Target: ribosome assembly RNA-binding protein YhbY, from Bacillota: MLTGKQRAYLKSMANKMEPVFQIGKNGLTDNFLKQVEDYLEANELVKIKVLKNSLLDASDMAHEIADAIGAEFVQSLGNKFVLYKESKNNKKIQLP
Starting design, an antibody Fv with a heavy and a light chain, each numbered sequentially from its first residue: VH: QVQLQQSRAELARPGASVKMSCKASGYTFTHFNIQWVKQRPGQALEWIGYINPDDGETKNNQKFKDKATLTADKSSSTAYMQLSSLTSDDSAVYYCARLFLLAGYWGQGTTLTVSS VL: DIVLTQSPAILSVTPGDSVSLSCRASQSVDAYLHWYQQRSHESPRLLITYAARLQSGIPSRFSGNGSGTDFTLNINSVETEDFGMYFCQQLLVLPLTFGGGTKLEIK

Predicted complex (target, then binder):
Amino acid sequence: MLTGKQRAYLKSMANKMEPVFQIGKNGLTDNFLKQVEDYLEANELVKIKVLKNSLLDASDMAHEIADAIGAEFVQSLGNKFVLYKESKNNKKIQLP
Amino acid sequence: QVQLQQSRAELARPGASVKMSCKASGYTFTHFNIQWVKQRPGQALEWIGYINPDDGETKNNQKFKDKATLTADKSSSTAYMQLSSLTSDDSAVYYCARLFLLAGYWGQGTTLTVSS
Amino acid sequence: DIVLTQSPAILSVTPGDSVSLSCRASQSVDAYLHWYQQRSHESPRLLITYAARLQSGIPSRFSGNGSGTDFTLNINSVETEDFGMYFCQQLLVLPLTFGGGTKLEIK
Repeated sequence: MLTGKQRAYLKSMANKMEPVFQIGKNGLTDNFLKQVEDYLEANELVKIKVLKNSLLDASDMAHEIADAIGAEFVQSLGNKFVLYKESKNNKKIQLP
Repeated sequence: QVQLQQSRAELARPGASVKMSCKASGYTFTHFNIQWVKQRPGQALEWIGYINPDDGETKNNQKFKDKATLTADKSSSTAYMQLSSLTSDDSAVYYCARLFLLAGYWGQGTTLTVSS
Repeated sequence: DIVLTQSPAILSVTPGDSVSLSCRASQSVDAYLHWYQQRSHESPRLLITYAARLQSGIPSRFSGNGSGTDFTLNINSVETEDFGMYFCQQLLVLPLTFGGGTKLEIK
């Protein structure tokens, strides 16, 4: 579980990131979740865009995905959200 | 394990109000909305609405806007639904649930019987 | 509101039969369609998310397909524990809505 200080640090890193993944018509598939998890193992931080979902906001989706793949919620801003997961083999981010 | 424990069966008279509860455990209560669903015997499930336990914001099915009031108490990790101006049409099993994108967790249901 | 129409309303089968349950939406819900099982006197149990994603702990004889307006839940070689009600639910547009259900019963 991230501390507020750790979350603020990760938010500052994420501000300059572009979304790597998008969630659209197909919803959330096992293949998508695996791709996100693999990306986090390599990079530890990911930004994801939700293309259109009038029902659920990006925050709800971010918490659901974080639970499913064992990641930490960092932020939700507009239709984008950011997840963190410490890499087992490629640690890159030193948390405060 | 995620668990949603609902309050016991209720018996009420027409015109009264009842308040039923849904106690969450096994996860961070404020991270997920709590949905409420009605099911009359032999009938389809009807979505009542949800509450965001973090800020108390609700979204209600228009059908239930004046019938159901949703609240939550962060300190006890408990969501509540109050049903007002009861009629026999309100007799049903009521579920609380986390009906989210990847997983679903349901309470065991609270049976409400409204009889004269 | 988005109406989900399930057919047939009742499906009578013998254990070992393979069956398909239909759910049709009144407008496109993309892939935002979940399937639930509800046995007598129990809460609903989530089987499938996003039309086709099988939930952990659900036997592989269950599968789902479809997108847009036409969705199918398949049960290959029905077992005795499979009898009960099956509901679809859309999660694209508020209010959330459920289908009327299909009762799977022993012949």
Every structure and every ranking below is computed by a structure prediction model; none is measured.

Q: What happens when three first-loop residues change together: heavy-chain His31 to Leu, heavy-chain Phe32 to Trp and light-chain Tyr32 to Ser? In the starting design, His31 packs against the target's His63, and Phe32 covers His63 and Glu64. Light-chain Tyr32 lies over target Gly24, Lys25 and Gly27, and its side chain hydrogen-bonds to the backbone of Gly24.

A: The design ranks far worse, and the starting design remains the running best. The model no longer places the antibody confidently, so there are no new contacts to read. Ser is too small to replace Tyr's ring, which may contribute, but the three replacements can't be separated.

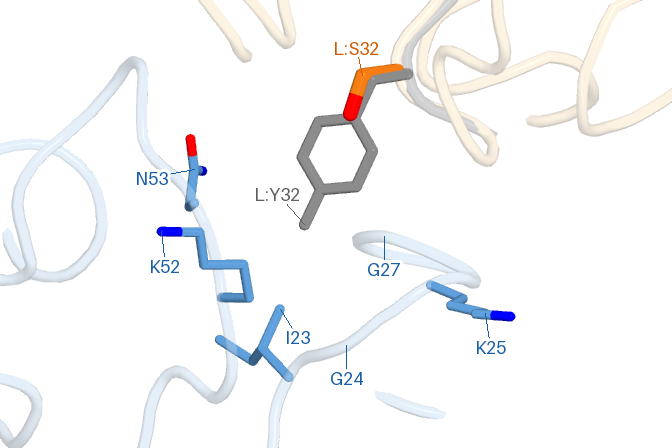
Light-chain Tyr32 to Ser, old side chain gray and new one orange, laid onto the earlier design's pose near target Gly24, Lys25 and Gly27 in blue. Each close-up shows one of several predicted models, with close polar atoms joined by dashes; the text counts only contacts that most of the models share.

Q: What about heavy-chain Phe100 to Arg, light-chain Tyr32 to Ala and light-chain Leu92 to Phe? Phe100, in the third heavy-chain loop, rests on target Glu64. Tyr32 has the Gly24 contacts just described, and Leu92 pairs backbone to backbone with target Leu55.

A: This also ranks far worse, with no dependable placement, and nothing is carried forward. Arg could in principle attract Glu64, but any such gain doesn't rescue the trio. Ala, like Ser, removes the ring at light-chain position 32, a plausible but unproven part of the loss.

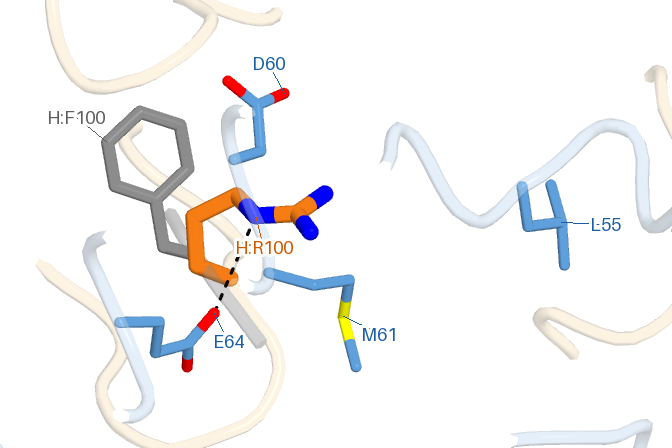
Heavy-chain Phe100 to Arg, near target Glu64, Met61 and Asp60.

Q: How does the design respond to heavy-chain Leu102 to Phe, light-chain Asp30 to Val and light-chain Tyr50 to Phe? Leu102 sits among target Leu28, Leu33, Glu64 and Ile65, while its backbone hydrogen-bonds to Glu64. Asp30 lies against Lys25, and Tyr50 covers Gly27 and Leu28.

A: It ranks far worse, and the running best is unchanged. The binding pose is lost to the model. Phe is bulkier than Leu and may crowd the greasy spot, while Val gives up a negative charge beside Lys25; the trial can't tell which matters.

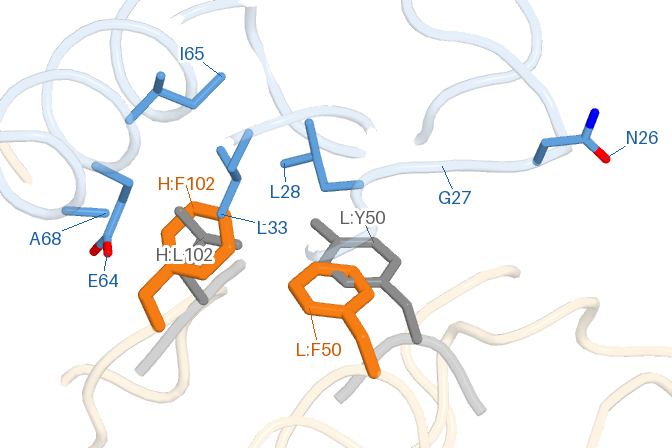
Heavy-chain Leu102 to Phe and light-chain Tyr50 to Phe, near target Leu28, Leu33, Glu64 and Ile65.

Q: And if heavy-chain Leu102 alone becomes Arg, in the same setting of Leu28, Leu33, Glu64 and Ile65?

A: The design ranks worse, so Leu102 stays. No confident arrangement replaces the old one. Glu64 might welcome a positive charge, but the likely cost is placing a long, charged side chain among Leu28, Leu33 and Ile65.

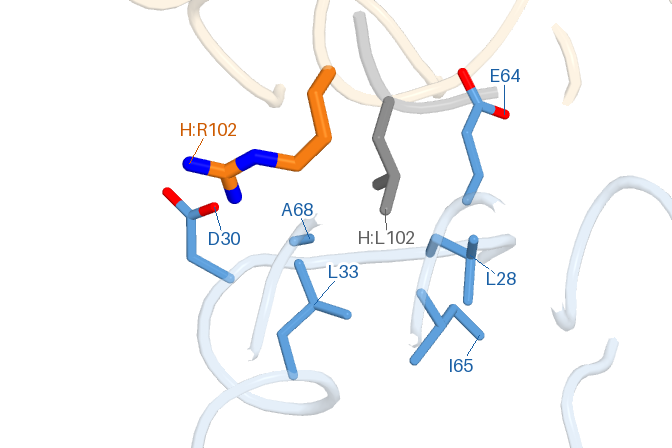
Heavy-chain Leu102 to Arg, near target Leu28, Leu33, Glu64 and Ile65.

Q: Light-chain Leu91, in the third light-chain loop, makes only a slight contact with target Leu55. What does a single replacement, Leu91 to Tyr, do?

A: It ranks far worse, and the running best stands. The model can't settle on a pose. A position with so little contact can still matter; Tyr's extra bulk may disturb the loops around it, though no contact shows this directly.

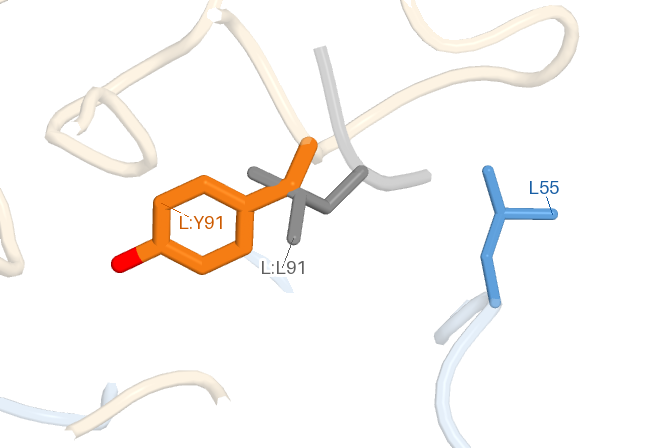
Light-chain Leu91 to Tyr, near target Leu55.

Q: What follows from light-chain Asp30 to Tyr, Leu91 to Ile and Leu94 to Tyr together? Asp30 packs on target Lys25, Leu91 grazes Leu55, and Leu94 packs on Leu55.

A: The design ranks about the same, and the replacements aren't kept. Tyr30 covers Lys25 and reaches Leu51, Ile91 just meets Leu56, and Tyr94 still packs on Leu55. Light-chain Tyr32 gains Leu51, while heavy-chain Phe100 loses Glu64. The exchange of contacts looks roughly even, which fits the level result.

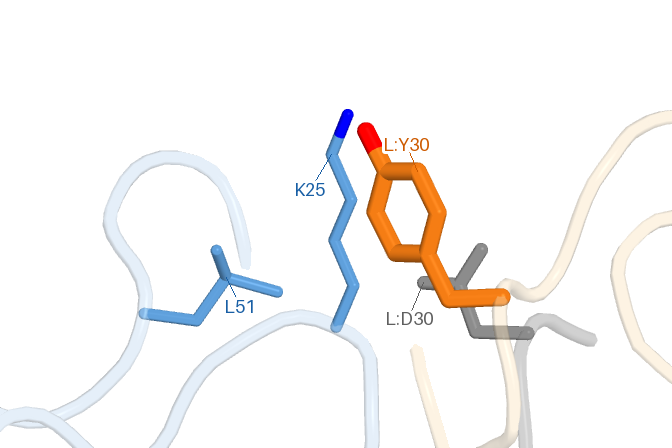
Light-chain Asp30 to Tyr, near target Lys25 and Leu51.

Q: Heavy-chain Asn33 to Glu, light-chain Tyr32 to Phe and light-chain Arg53 to Gln come next. Asn33 hydrogen-bonds to target Asp60, Tyr32 holds the backbone of Gly24, and Arg53 forms a salt bridge with target Asp30. How does the trio fare?

A: It ranks far worse, with the pose no longer predicted confidently, and the running best is kept. Each change has a plausible cost: Glu brings negative charge toward Asp60, Phe lacks Tyr's hydroxyl, and Gln can't form Arg's salt bridge. Their shares are unknown.

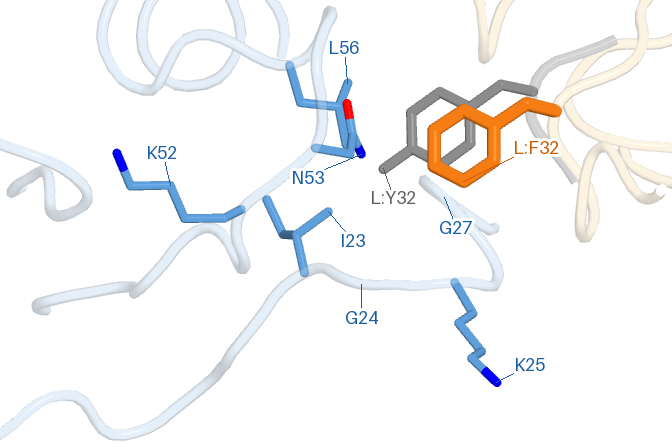
Light-chain Tyr32 to Phe, near target Gly24, Lys25 and Gly27.

Q: In the third heavy-chain loop, Leu101 packs on target Leu28, Leu56 and Met61. What does Leu101 to Phe do by itself?

A: The design ranks better and becomes the running best. Phe101 packs on Met61 alone, but its backbone now hydrogen-bonds to Glu64. That added bond, with an aromatic ring against Met61, may outweigh the lost leucine contacts.

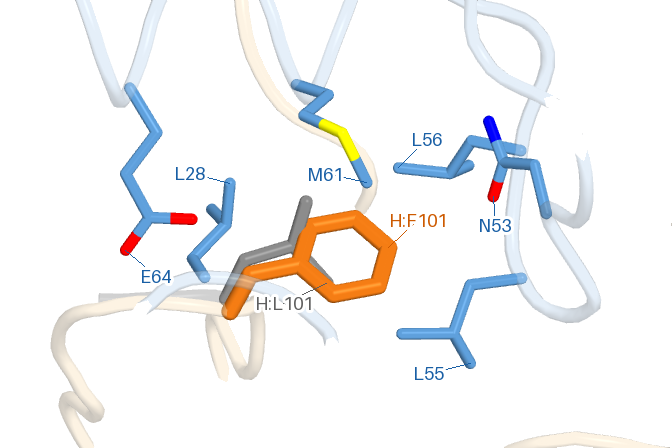
Heavy-chain Leu101 to Phe, near target Met61, Glu64, Leu28 and Leu56.

Q: With Phe101 in place, what does light-chain Asp30 to Leu do? Asp30 still lies on target Lys25.

A: It ranks worse, and Asp30 stays. Leu30 also packs on Lys25, heavy-chain Asn33 gains a hydrogen bond to Asp57, and heavy-chain His31 loses one to His63. Leu's lack of a negative charge beside Lys25 is a likely factor.

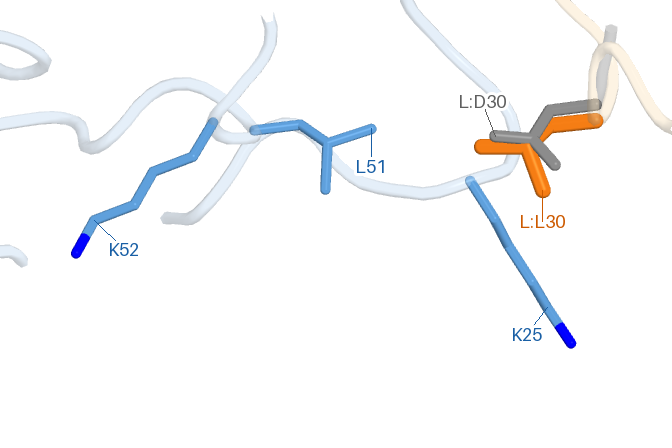
Light-chain Asp30 to Leu, near target Lys25, Leu51 and Lys52.

Q: Light-chain Tyr32, over Gly24, Lys25 and Gly27, now changes alone, to Asn. Can a smaller polar side chain take its place?

A: The design ranks far worse, and Tyr32 is retained. Confidence in the pose disappears. Asn is polar but has no aromatic ring and less reach, so it probably can't cover this stretch of the target as Tyr does.

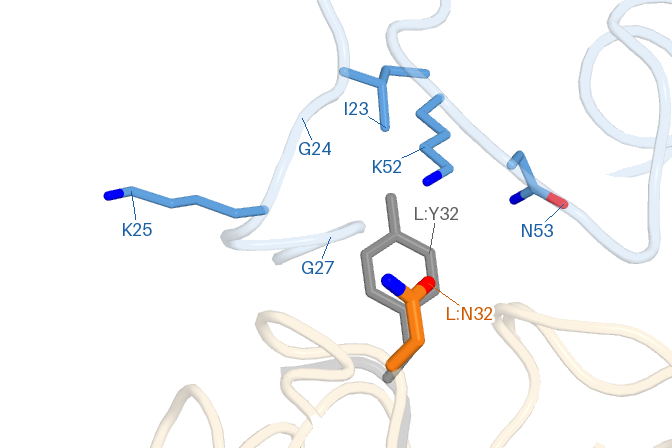
Light-chain Tyr32 to Asn, near target Gly24, Lys25 and Gly27.

Q: What do heavy-chain Phe100 to Gly, heavy-chain Phe101 to His and light-chain Leu94 to Tyr do together? In the running best, Phe100 only grazes target Glu64, Phe101 packs on Met61 with its backbone bonded to Glu64, and Leu94 has no steady contact.

A: This ranks better, and all three are carried forward. Gly100 still grazes Glu64. His101 packs on Leu56 and Met61 and keeps the backbone bond, while Tyr94 packs on Leu55. The additional packing is a reasonable explanation, but credit belongs to the set.

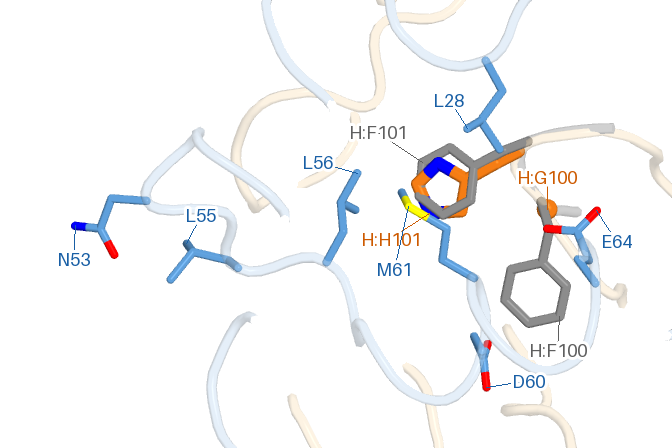
Heavy-chain Phe100 to Gly and Phe101 to His, near target Leu56, Met61 and Glu64.

Q: Heavy-chain His31 both packs on target His63 and hydrogen-bonds to it. What does His31 to Asp change?

A: The design ranks worse, and His31 stays. Asp31 still packs on His63, but the hydrogen bond is gone. Negative charge is also a doubtful choice here, with the target's acidic Asp60 and Glu64 nearby.

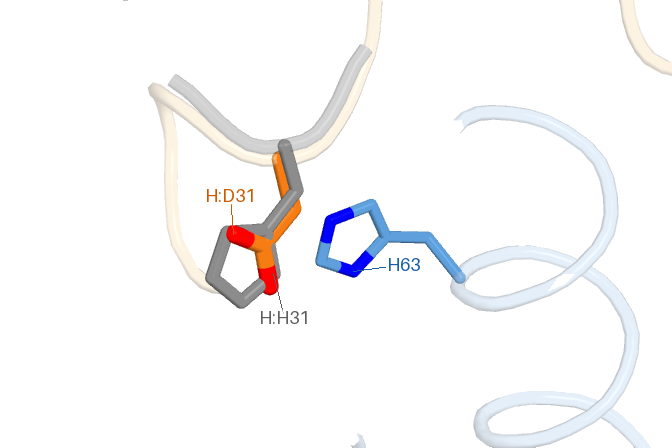
Heavy-chain His31 to Asp, near target His63.

Q: Light-chain Ala31 pairs backbone to backbone with target Lys25 and packs on Asn26. What if it becomes Phe?

A: It ranks worse, so Ala31 is kept. The listed contacts are the same before and after, and they don't explain the drop. Phe's much greater size is one possible reason.

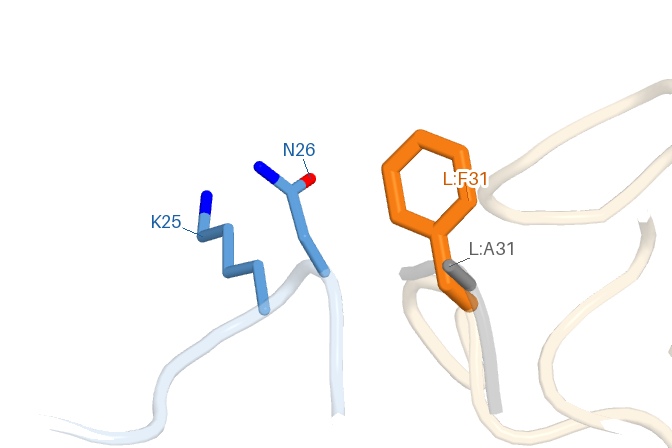
Light-chain Ala31 to Phe, near target Lys25 and Asn26.

Q: How do light-chain Tyr50 to Phe, Leu92 to Phe and Tyr94 to Arg perform as a group? Tyr50 packs on target Gly27 and Leu28, Leu92 on Lys52, and Tyr94 on Leu55.

A: The design ranks about the same, and the running best doesn't change. Phe50 and Phe92 keep their predecessors' contacts, while Arg94's side chain hydrogen-bonds to the backbone of Leu55. Heavy-chain His101 gains packing and a hydrogen bond with Glu64, but heavy-chain Ala103 loses its backbone bond to Glu64 and light-chain Tyr32 loses Leu56. Gains and losses seem to offset.

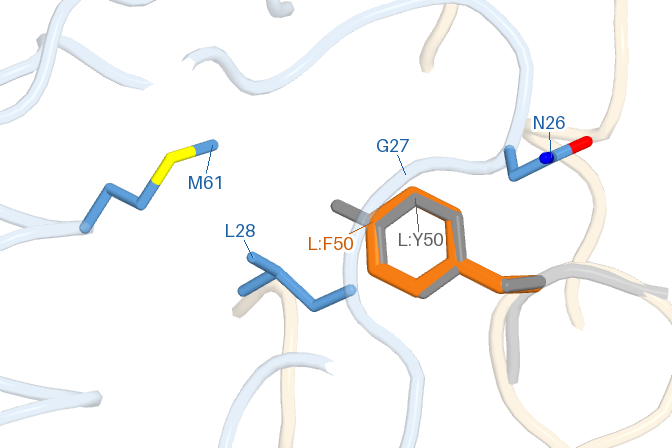
Light-chain Tyr50 to Phe, near target Gly27, Leu28 and Met61.

Q: What about heavy-chain Phe32 to Arg, light-chain Tyr50 to His and light-chain Leu91 to Thr? Phe32 packs on target His63 and Glu64, Tyr50 on Gly27 and Leu28, and Leu91 on Leu56.

A: It ranks better, and the trio enters the running best. Arg32 packs on Asp60, His63 and Glu64 and forms a salt bridge with Asp60. His50 keeps Gly27 and Leu28, and its side chain adds a hydrogen bond to Leu28's backbone. Thr91 only skims Leu55, and heavy-chain His31 loses its hydrogen bond to His63. Arg's positive charge suits this acidic patch, though the gain is shared by three replacements.

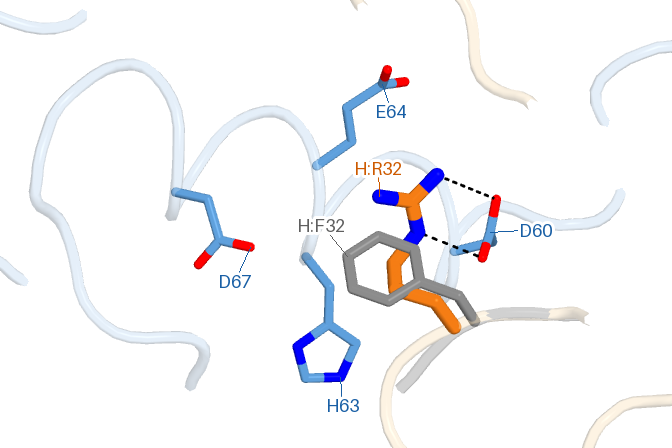
Heavy-chain Phe32 to Arg, near target Asp60, His63 and Glu64.

Q: Heavy-chain His31 now only packs on target His63. What does His31 to Thr do?

A: The design ranks about the same, and His31 remains. Thr31 packs on His63 too, so a small, uncharged side chain appears to serve about equally well once the hydrogen bond is absent.

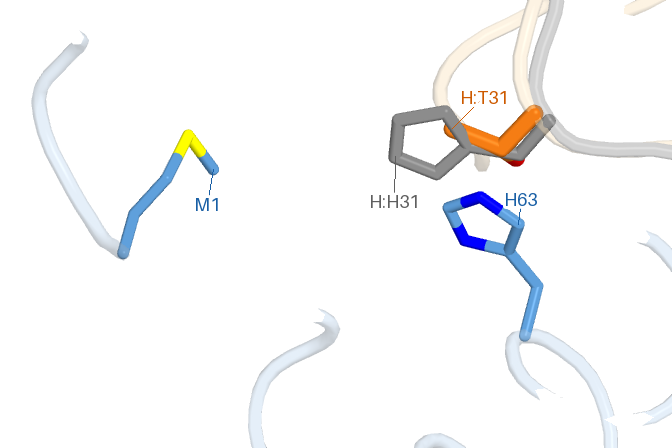
Heavy-chain His31 to Thr, near target His63 and Met1.

The overall best is therefore the design that took in heavy-chain Arg32, light-chain His50 and light-chain Thr91, on top of heavy-chain Gly100 and His101 and light-chain Tyr94. It ranks far better than the start, with a confidently predicted interface.

Final design: VH: QVQLQQSRAELARPGASVKMSCKASGYTFTHRNIQWVKQRPGQALEWIGYINPDDGETKNNQKFKDKATLTADKSSSTAYMQLSSLTSDDSAVYYCARLGHLAGYWGQGTTLTVSS VL: DIVLTQSPAILSVTPGDSVSLSCRASQSVDAYLHWYQQRSHESPRLLITHAARLQSGIPSRFSGNGSGTDFTLNINSVETEDFGMYFCQQTLVYPLTFGGGTKLEIK

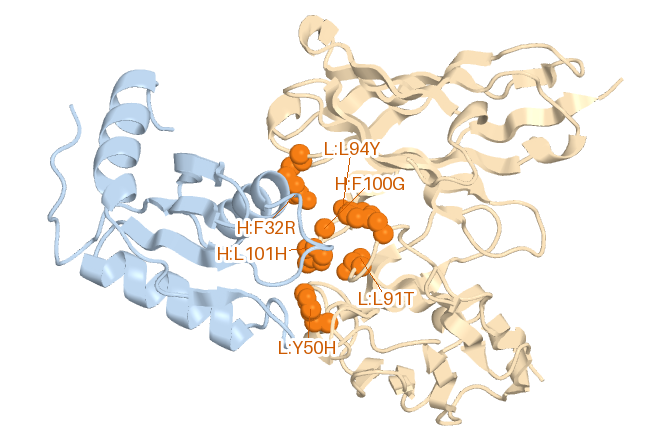
The whole final complex, target pale blue and binder pale orange, with side chains that differ from the start as orange spheres.

What does this target want from a binder? On the heavy chain, the predictions favor Leu102 among Leu28, Leu33 and Ile65; Arg there ranks worse alone, and Phe fails in a group. Position 101 favors an aromatic ring on Met61: Phe wins alone, His as part of a set. Near Asp60 and Glu64, a positive side chain at position 32 looks promising, while added negative charge looks risky at 31 and perhaps at 33.

On the light chain, Tyr32 is the clearest residue to keep: Asn fails alone, and Ser, Ala and Phe fail in groups. Small Ala31 is favored over Phe, and Asp30 over Leu beside Lys25, although Tyr30 holds level in company. Arg53, paired with the target's Asp30, seems worth keeping, on grouped evidence only. Position 50 accepts a ring, with His in a winning set, and position 91 favors a modest side chain over Tyr. Overall, the predictions favor matching charge at the acidic helix, a greasy side chain in the Leu28 and Leu33 spot, and caution with bulk in the light-chain loops.